The target is an HTH hxlR-type domain-containing protein, with the sequence: MTENECQVGHKQEIMAVHDAMDVLNGKWKVSIISSICYYNKRRFSDILNDVHGISNKMLSKELKELETNKLINRTVLDTQPISVQYQLTEYGLTLKTIINNLAEWGKAHRKVIIGK

The starting design is a 70-residue minibinder: SEEEEEIREKIDELLDELPELFEKLFDLFDKFMKAEGEEEEKIEKEIFEVIEMIVSTSSEIFSLFDILNQ

A model of the two together, with the target as the first chain:
Amino acid sequence: MTENECQVGHKQEIMAVHDAMDVLNGKWKVSIISSICYYNKRRFSDILNDVHGISNKMLSKELKELETNKLINRTVLDTQPISVQYQLTEYGLTLKTIINNLAEWGKAHRKVIIGK
Amino acid sequence: SEEEEEIREKIDELLDELPELFEKLFDLFDKFMKAEGEEEEKIEKEIFEVIEMIVSTSSEIFSLFDILNQ
């Protein structure tokens, strides 16, 4: 095996990190996830109120991207008028958990290295 | 409330930071793919430093929303 094959493998691993980070790319996705996660499920209008400053058009776009990445489920409720509800998938919950755990470990690590 | 307003202001500050951090991150990924040797290693370190900042910012936003909705 050549050096190029090892180097390609490493770059592929880093590009996997790239793909993971791309899932959260943008201003709004973390806040949208936070709104949905706390209540376990939210309607479009609820998220719009929770995430201040986001437009209807932008929220629709962000929710579609999160759904495409399988982080949320979209359910049409049989209500009058008909409403749409969003909920984190089990996969979406794992992402929030990973982010929080890494953040907590990093804070603890800083105390160990830089001083208490 | 006054506490709720302070939390919302903090969330707004953190939200404003995310686009710049992500832009920097993806610029670094582009440079990483073009780099070789020691330059590649230096860019990789920078990538993970920016990732740490995004993770910390994101986790803080999660926490502030939890407080806000209690």

The site is largely helical. Target residues Ile14, Val17, Met21, Leu24, Val30 and Ile99 form a nonpolar surface, accompanied by a loop bearing Lys27 and by the aromatic pair Tyr38 and Tyr39. The binder lays two helices across it. All structures and binding effects described here come from computation, and none has been measured. Each step mutates the parent sequence, meaning the best design so far.

## Step 1: F48I and S59Y

Together, F48I and S59Y are predicted to diminish binding sharply. On the binder's second helix, Phe48 rests against target Ile14 and Val17, while Ser59 hydrogen-bonds to target Asn100. The variant cannot be placed reliably, so lost aromatic packing and crowding by tyrosine are only possible explanations.

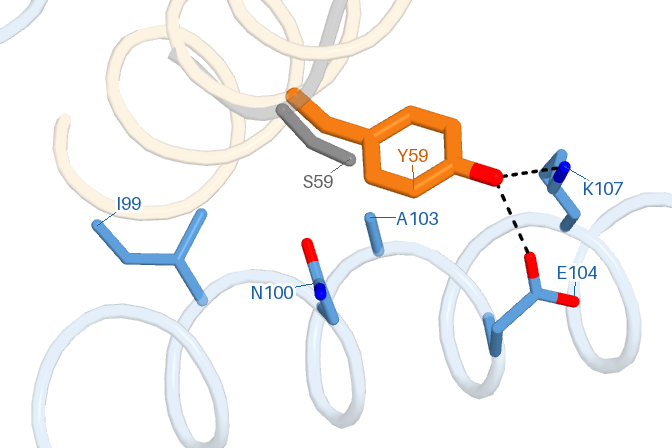
S59Y near target Ile99, Asn100 and Ala103, with the old side chain gray, the new one orange and target residues blue. The close-ups each come from a single predicted structure, whose polar contacts are dashed; the text goes by what most predictions agree on, which may be fewer bonds.

## Step 2: F29R and V55R

With F29R and V55R, the modelled interface deteriorates severely. Binder Phe29 normally meets target Ile14, Val17 and His18, and binder Val55 meets Ile99, Leu102 and Ala103. No dependable binding mode emerges, plausibly because these largely nonpolar patches cannot compensate for burying charged arginines.

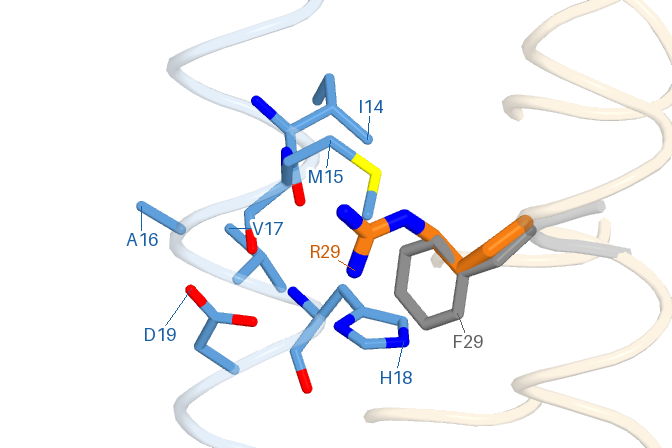
F29R, overlaid on the parent's pose, near target Ile14, Val17 and His18.

## Step 3: L15E

The first-helix mutation L15E is predicted to boost binding greatly. Leucine touches only target Lys27; glutamate keeps that contact, reaches Trp28 and hydrogen-bonds to Ser31. A long side chain with a polar tip appears to suit this spot, offering both packing and a hydrogen-bond acceptor. This variant becomes the parent sequence.

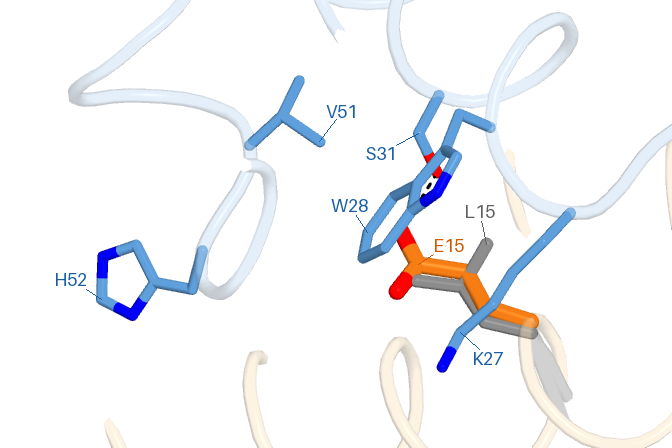
L15E beside target Lys27, Trp28 and Ser31.

## Step 4: F62E and N69Y

Combining F62E with N69Y is predicted to destabilize the complex greatly. Binder Phe62 sits among target Val30, Ser34, Lys96 and Ile99, while binder Asn69 hydrogen-bonds to Tyr38 and Tyr39. Putting a carboxylate in the ring's place is probably costly, but the variant's placement is uncertain and the two effects cannot be separated.

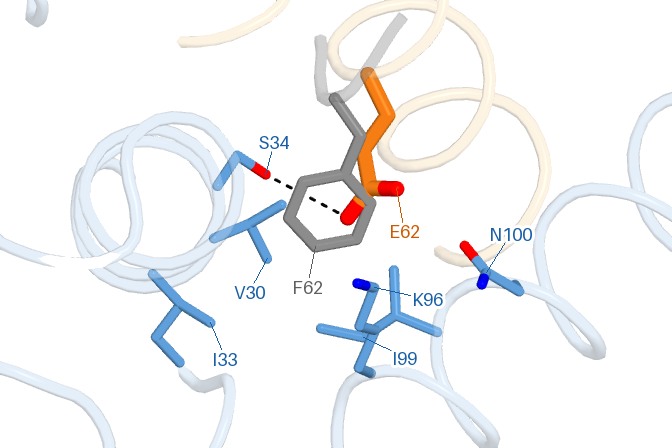
F62E among target Val30, Ser34, Lys96 and Ile99.

## Step 5: E15D

E15D is predicted to diminish binding. Aspartate retains the contact with target Lys27 and the hydrogen bond to Ser31 but loses Trp28. Nearby, target His52 exchanges binder Arg8 for Asp12 as its partner. Since the charge is unchanged, glutamate's extra reach probably matters, and Glu15 stays.

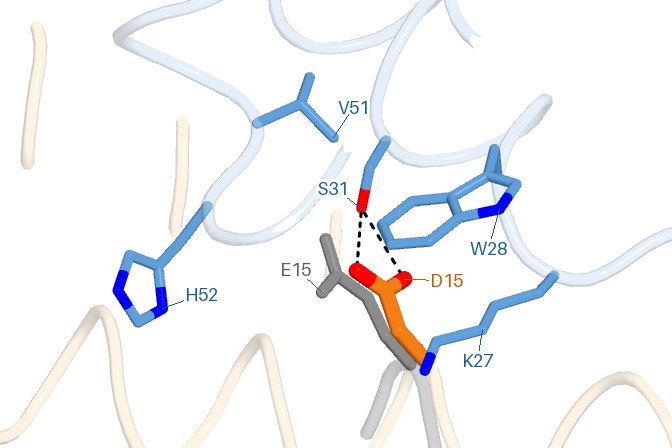
E15D near target Lys27, Trp28, Ser31 and His52.

## Step 6: E52D

After E52D, predicted binding is essentially unchanged. Shortening this second-helix side chain breaks its salt bridge with target Arg110 and leaves only a glancing contact with Gly106. The bridge therefore seems to contribute little. The parent sequence keeps Glu52.

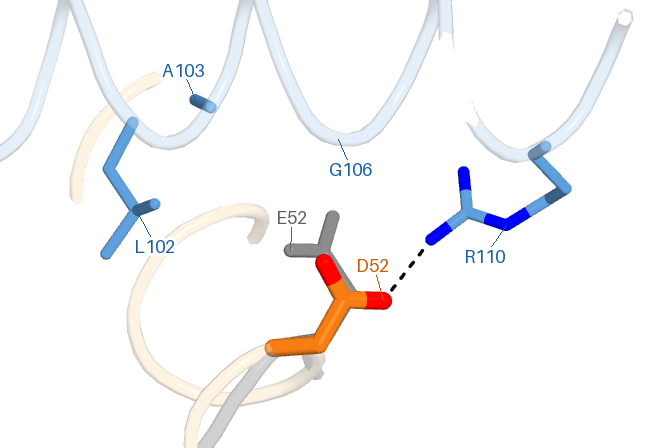
E52D near target Gly106 and Arg110.

## Step 7: E15T and E44L

When E15T is paired with E44L, the modelled interface deteriorates. Binder Thr15 preserves the contacts with target Lys27, Trp28 and Ser31. Binder Leu44 still touches target Ile14 but loses glutamate's hydrogen bond and packing with His10. Either that loss or the removal of negative charge beside Lys27 could be responsible.

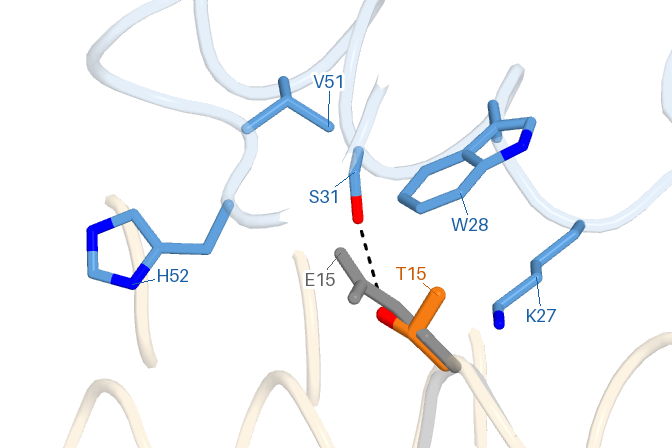
E15T beside target Lys27, Trp28 and Ser31.

## Step 8: F29N and E44T

F29N and E44T are jointly predicted to destabilize the complex severely. In the parent sequence, Phe29 and Glu44 converge from different helices on target Ile14, also engaging His18 and His10 respectively. The variant finds no convincing arrangement, perhaps because shorter polar side chains leave this target helix poorly covered.

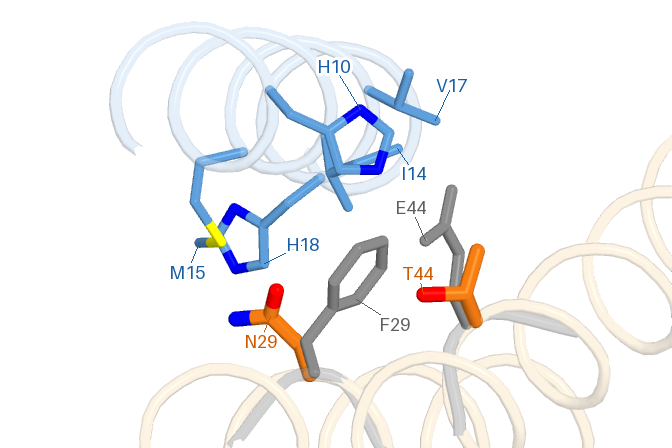
F29N and E44T, overlaid on the parent's pose, near target His10, Ile14 and His18.

## Step 9: F26L and F48L

Introducing F26L and F48L is predicted to diminish binding greatly. Binder Phe26 spans target His18, Met21, Asp22 and Asn25, whereas leucine merely grazes His18. Binder Leu48 loses the ring's hold on target Ile14 and Val17, and binder Leu25 shifts from Met21 to His18. Hydrophobicity alone appears insufficient: at least one position probably needs a ring's size and shape.

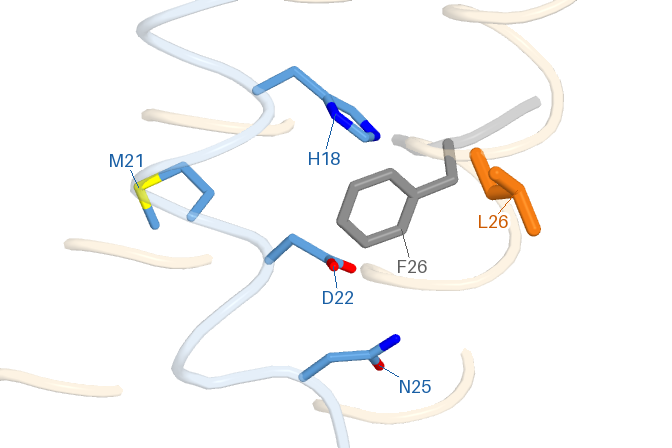
F26L facing target His18, Met21, Asp22 and Asn25.

## Step 10: F22R and V55E

With F22R and V55E, the modelled interface deteriorates sharply. Binder Phe22 ordinarily covers target Met21, Leu24 and Asn25, and binder Val55 fits against Ile99, Leu102 and Ala103. Both mutations bring charge to mostly hydrophobic surfaces, a likely penalty, although the resulting structure is too uncertain to interpret.

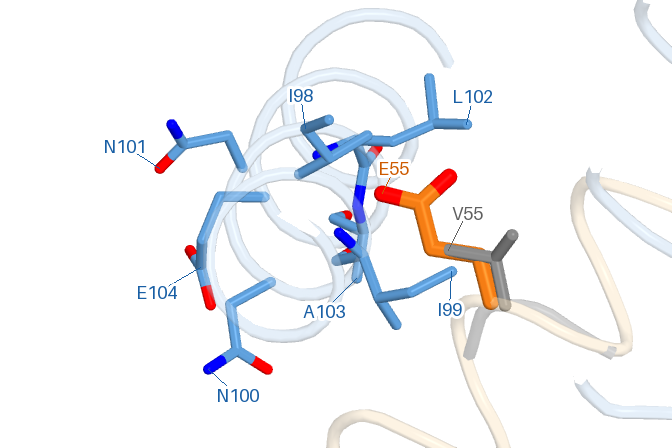
V55E, overlaid on the parent's pose, near target Ile99, Leu102 and Ala103.

## Step 11: F65N

The mutation F65N is predicted to destabilize the complex greatly. Binder Phe65 lies across target Ser31, Ser34 and Asp50, but asparagine reaches only Ser34. Binder Arg8, Glu52 and Ser59 also lose their polar links to target Asp50, Arg110 and Asn100, respectively. Although its partners are polar, the ring may help seat the whole binder.

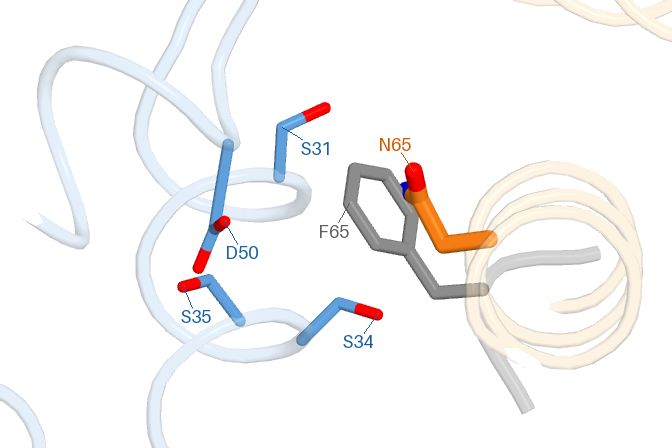
F65N beside target Ser31, Ser34 and Asp50.

## Step 12: I54F

I54F leaves predicted binding about the same. Isoleucine touches target Met21, and phenylalanine adds Leu24, Val30 and Ile99, while binder Leu18 gains Lys27 and Val30. The contacts do not explain why this broader packing brings no benefit. Ile54 is retained.

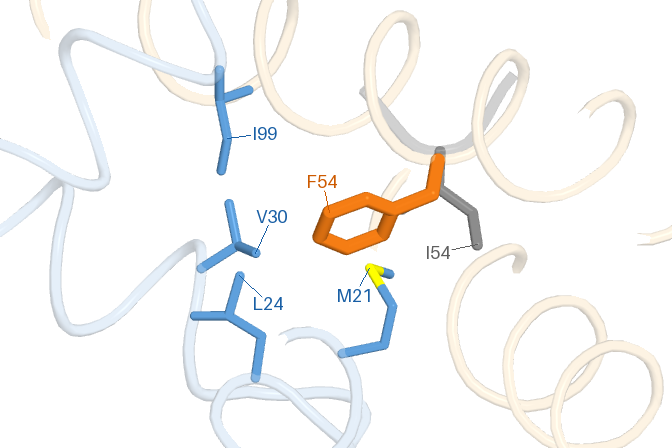
I54F among target Met21, Leu24, Val30 and Ile99.

## Step 13: F29Y and E52V

The pair F29Y and E52V is predicted to diminish binding sharply. Binder Tyr29 keeps phenylalanine's packing against target Ile14 and His18, adding Met15 and hydrogen bonding to the target backbone. However, binder Val52 loses the salt bridge to Arg110, and binder Ala35 loses its backbone hydrogen bond to Lys11. Because the bridge seems dispensable in step 6, the added hydroxyl or valine's poor helix propensity may be responsible, but neither is tested alone.

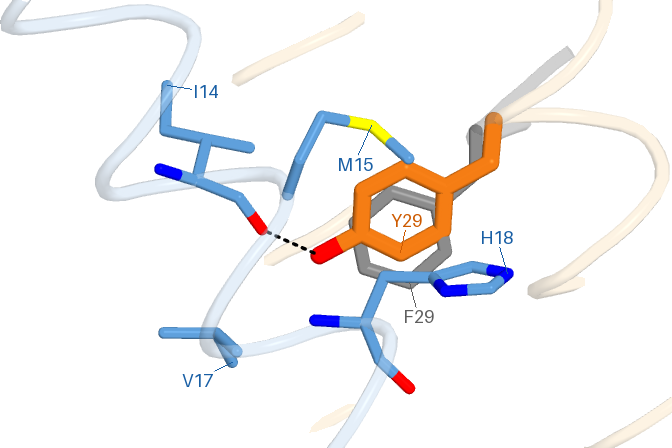
F29Y against target Ile14, Met15 and His18.

## Step 14: I51V and N69A

With I51V and N69A, the modelled interface improves. Binder Val51 maintains the contact with target Met21. Near the binder's C-terminus, Ala69 gives up hydrogen bonds to target Tyr38 and Tyr39 but still lies against both. Binder Asp66 now reaches Tyr38, and binder Phe29 reaches Met15. Smaller side chains may let the helices settle more closely, though neither mutation can be credited separately. Both enter the parent sequence.

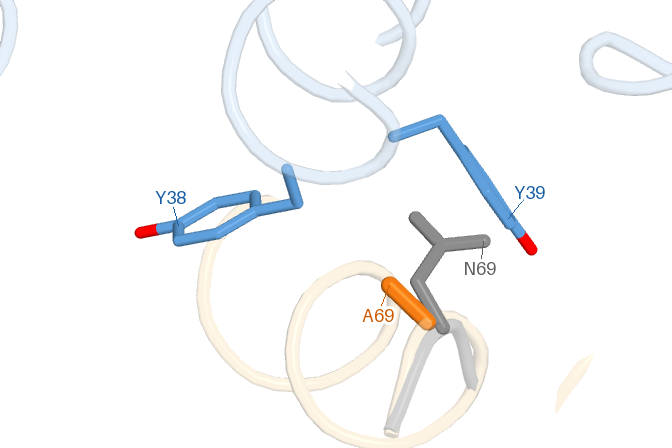
N69A beside target Tyr38 and Tyr39.

## Step 15: D66S

D66S has no appreciable effect on the predicted stability of the complex. Serine touches target Tyr38 as aspartate does, suggesting that this second-helix contact does not depend on charge. The parent sequence keeps Asp66.

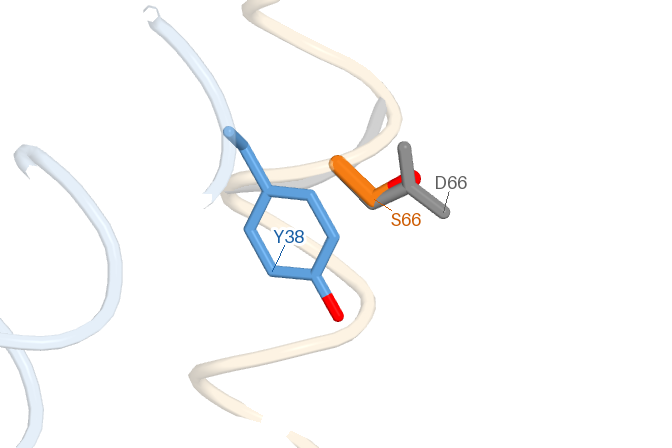
D66S next to target Tyr38.

## Step 16: F22N and F62H

Together, F22N and F62H are predicted to destabilize the complex severely. Binder Asn22 hydrogen-bonds to target Asn25 but abandons Met21 and Leu24. Binder His62 leaves target Val30, Lys96 and Ile99 and hydrogen-bonds to Ser34 and Tyr38. Farther away, binder Phe32 and Ala35 lose backbone hydrogen bonds to target Lys11. The new polar interactions apparently cannot replace the hydrophobic packing.

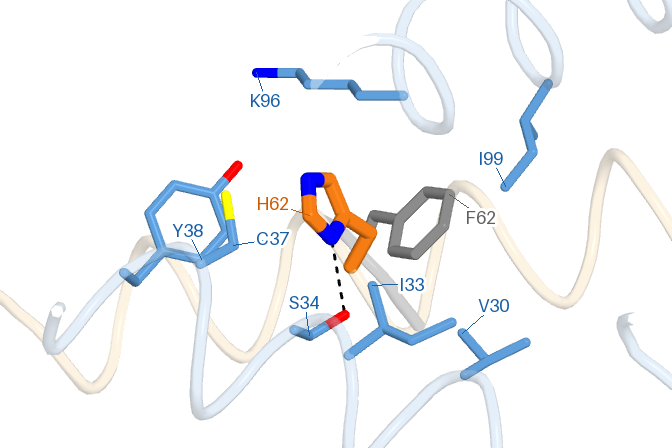
F62H among target Val30, Ser34, Tyr38 and Ile99.

## What the predictions favor

The best design carries L15E, I51V and N69A and is predicted to bind far better than the start, with a confidently modelled interface: SEEEEEIREKIDELEDELPELFEKLFDLFDKFMKAEGEEEEKIEKEIFEVVEMIVSTSSEIFSLFDILAQ

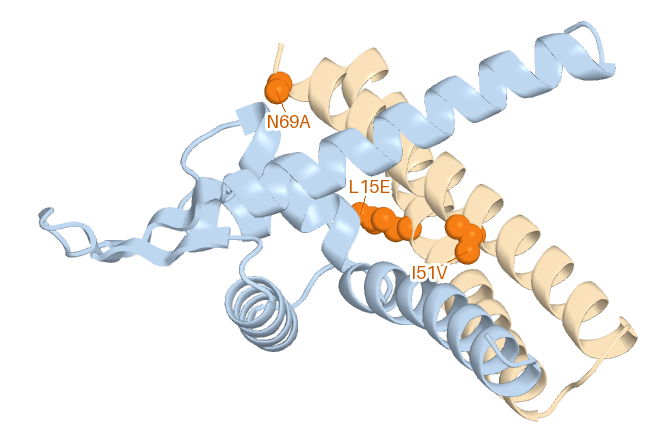
The final complex, with the target pale blue, the binder pale orange and the side chains changed by L15E, I51V and N69A as orange spheres.

The predictions favor a binder whose interface rests on phenylalanines at positions 22, 26, 29, 48, 62 and 65, with a small hydrophobic residue at 55 facing target Ile99, Leu102 and Ala103. Of these, only Phe65 is tested alone; the evidence for the rest comes from paired mutations. Binder position 15 does best with glutamate, which reaches target Lys27, Trp28 and Ser31, and Glu44 may be worth keeping opposite target His10. Valine at 51 and alanine at 69 are favored together, while Asp52, Phe54 and Ser66 are each tolerated without gain.

The changes to avoid, according to the predictions, are those that shrink the aromatic side chains or put charged or polar groups on the binder's hydrophobic face, even when they create new hydrogen bonds.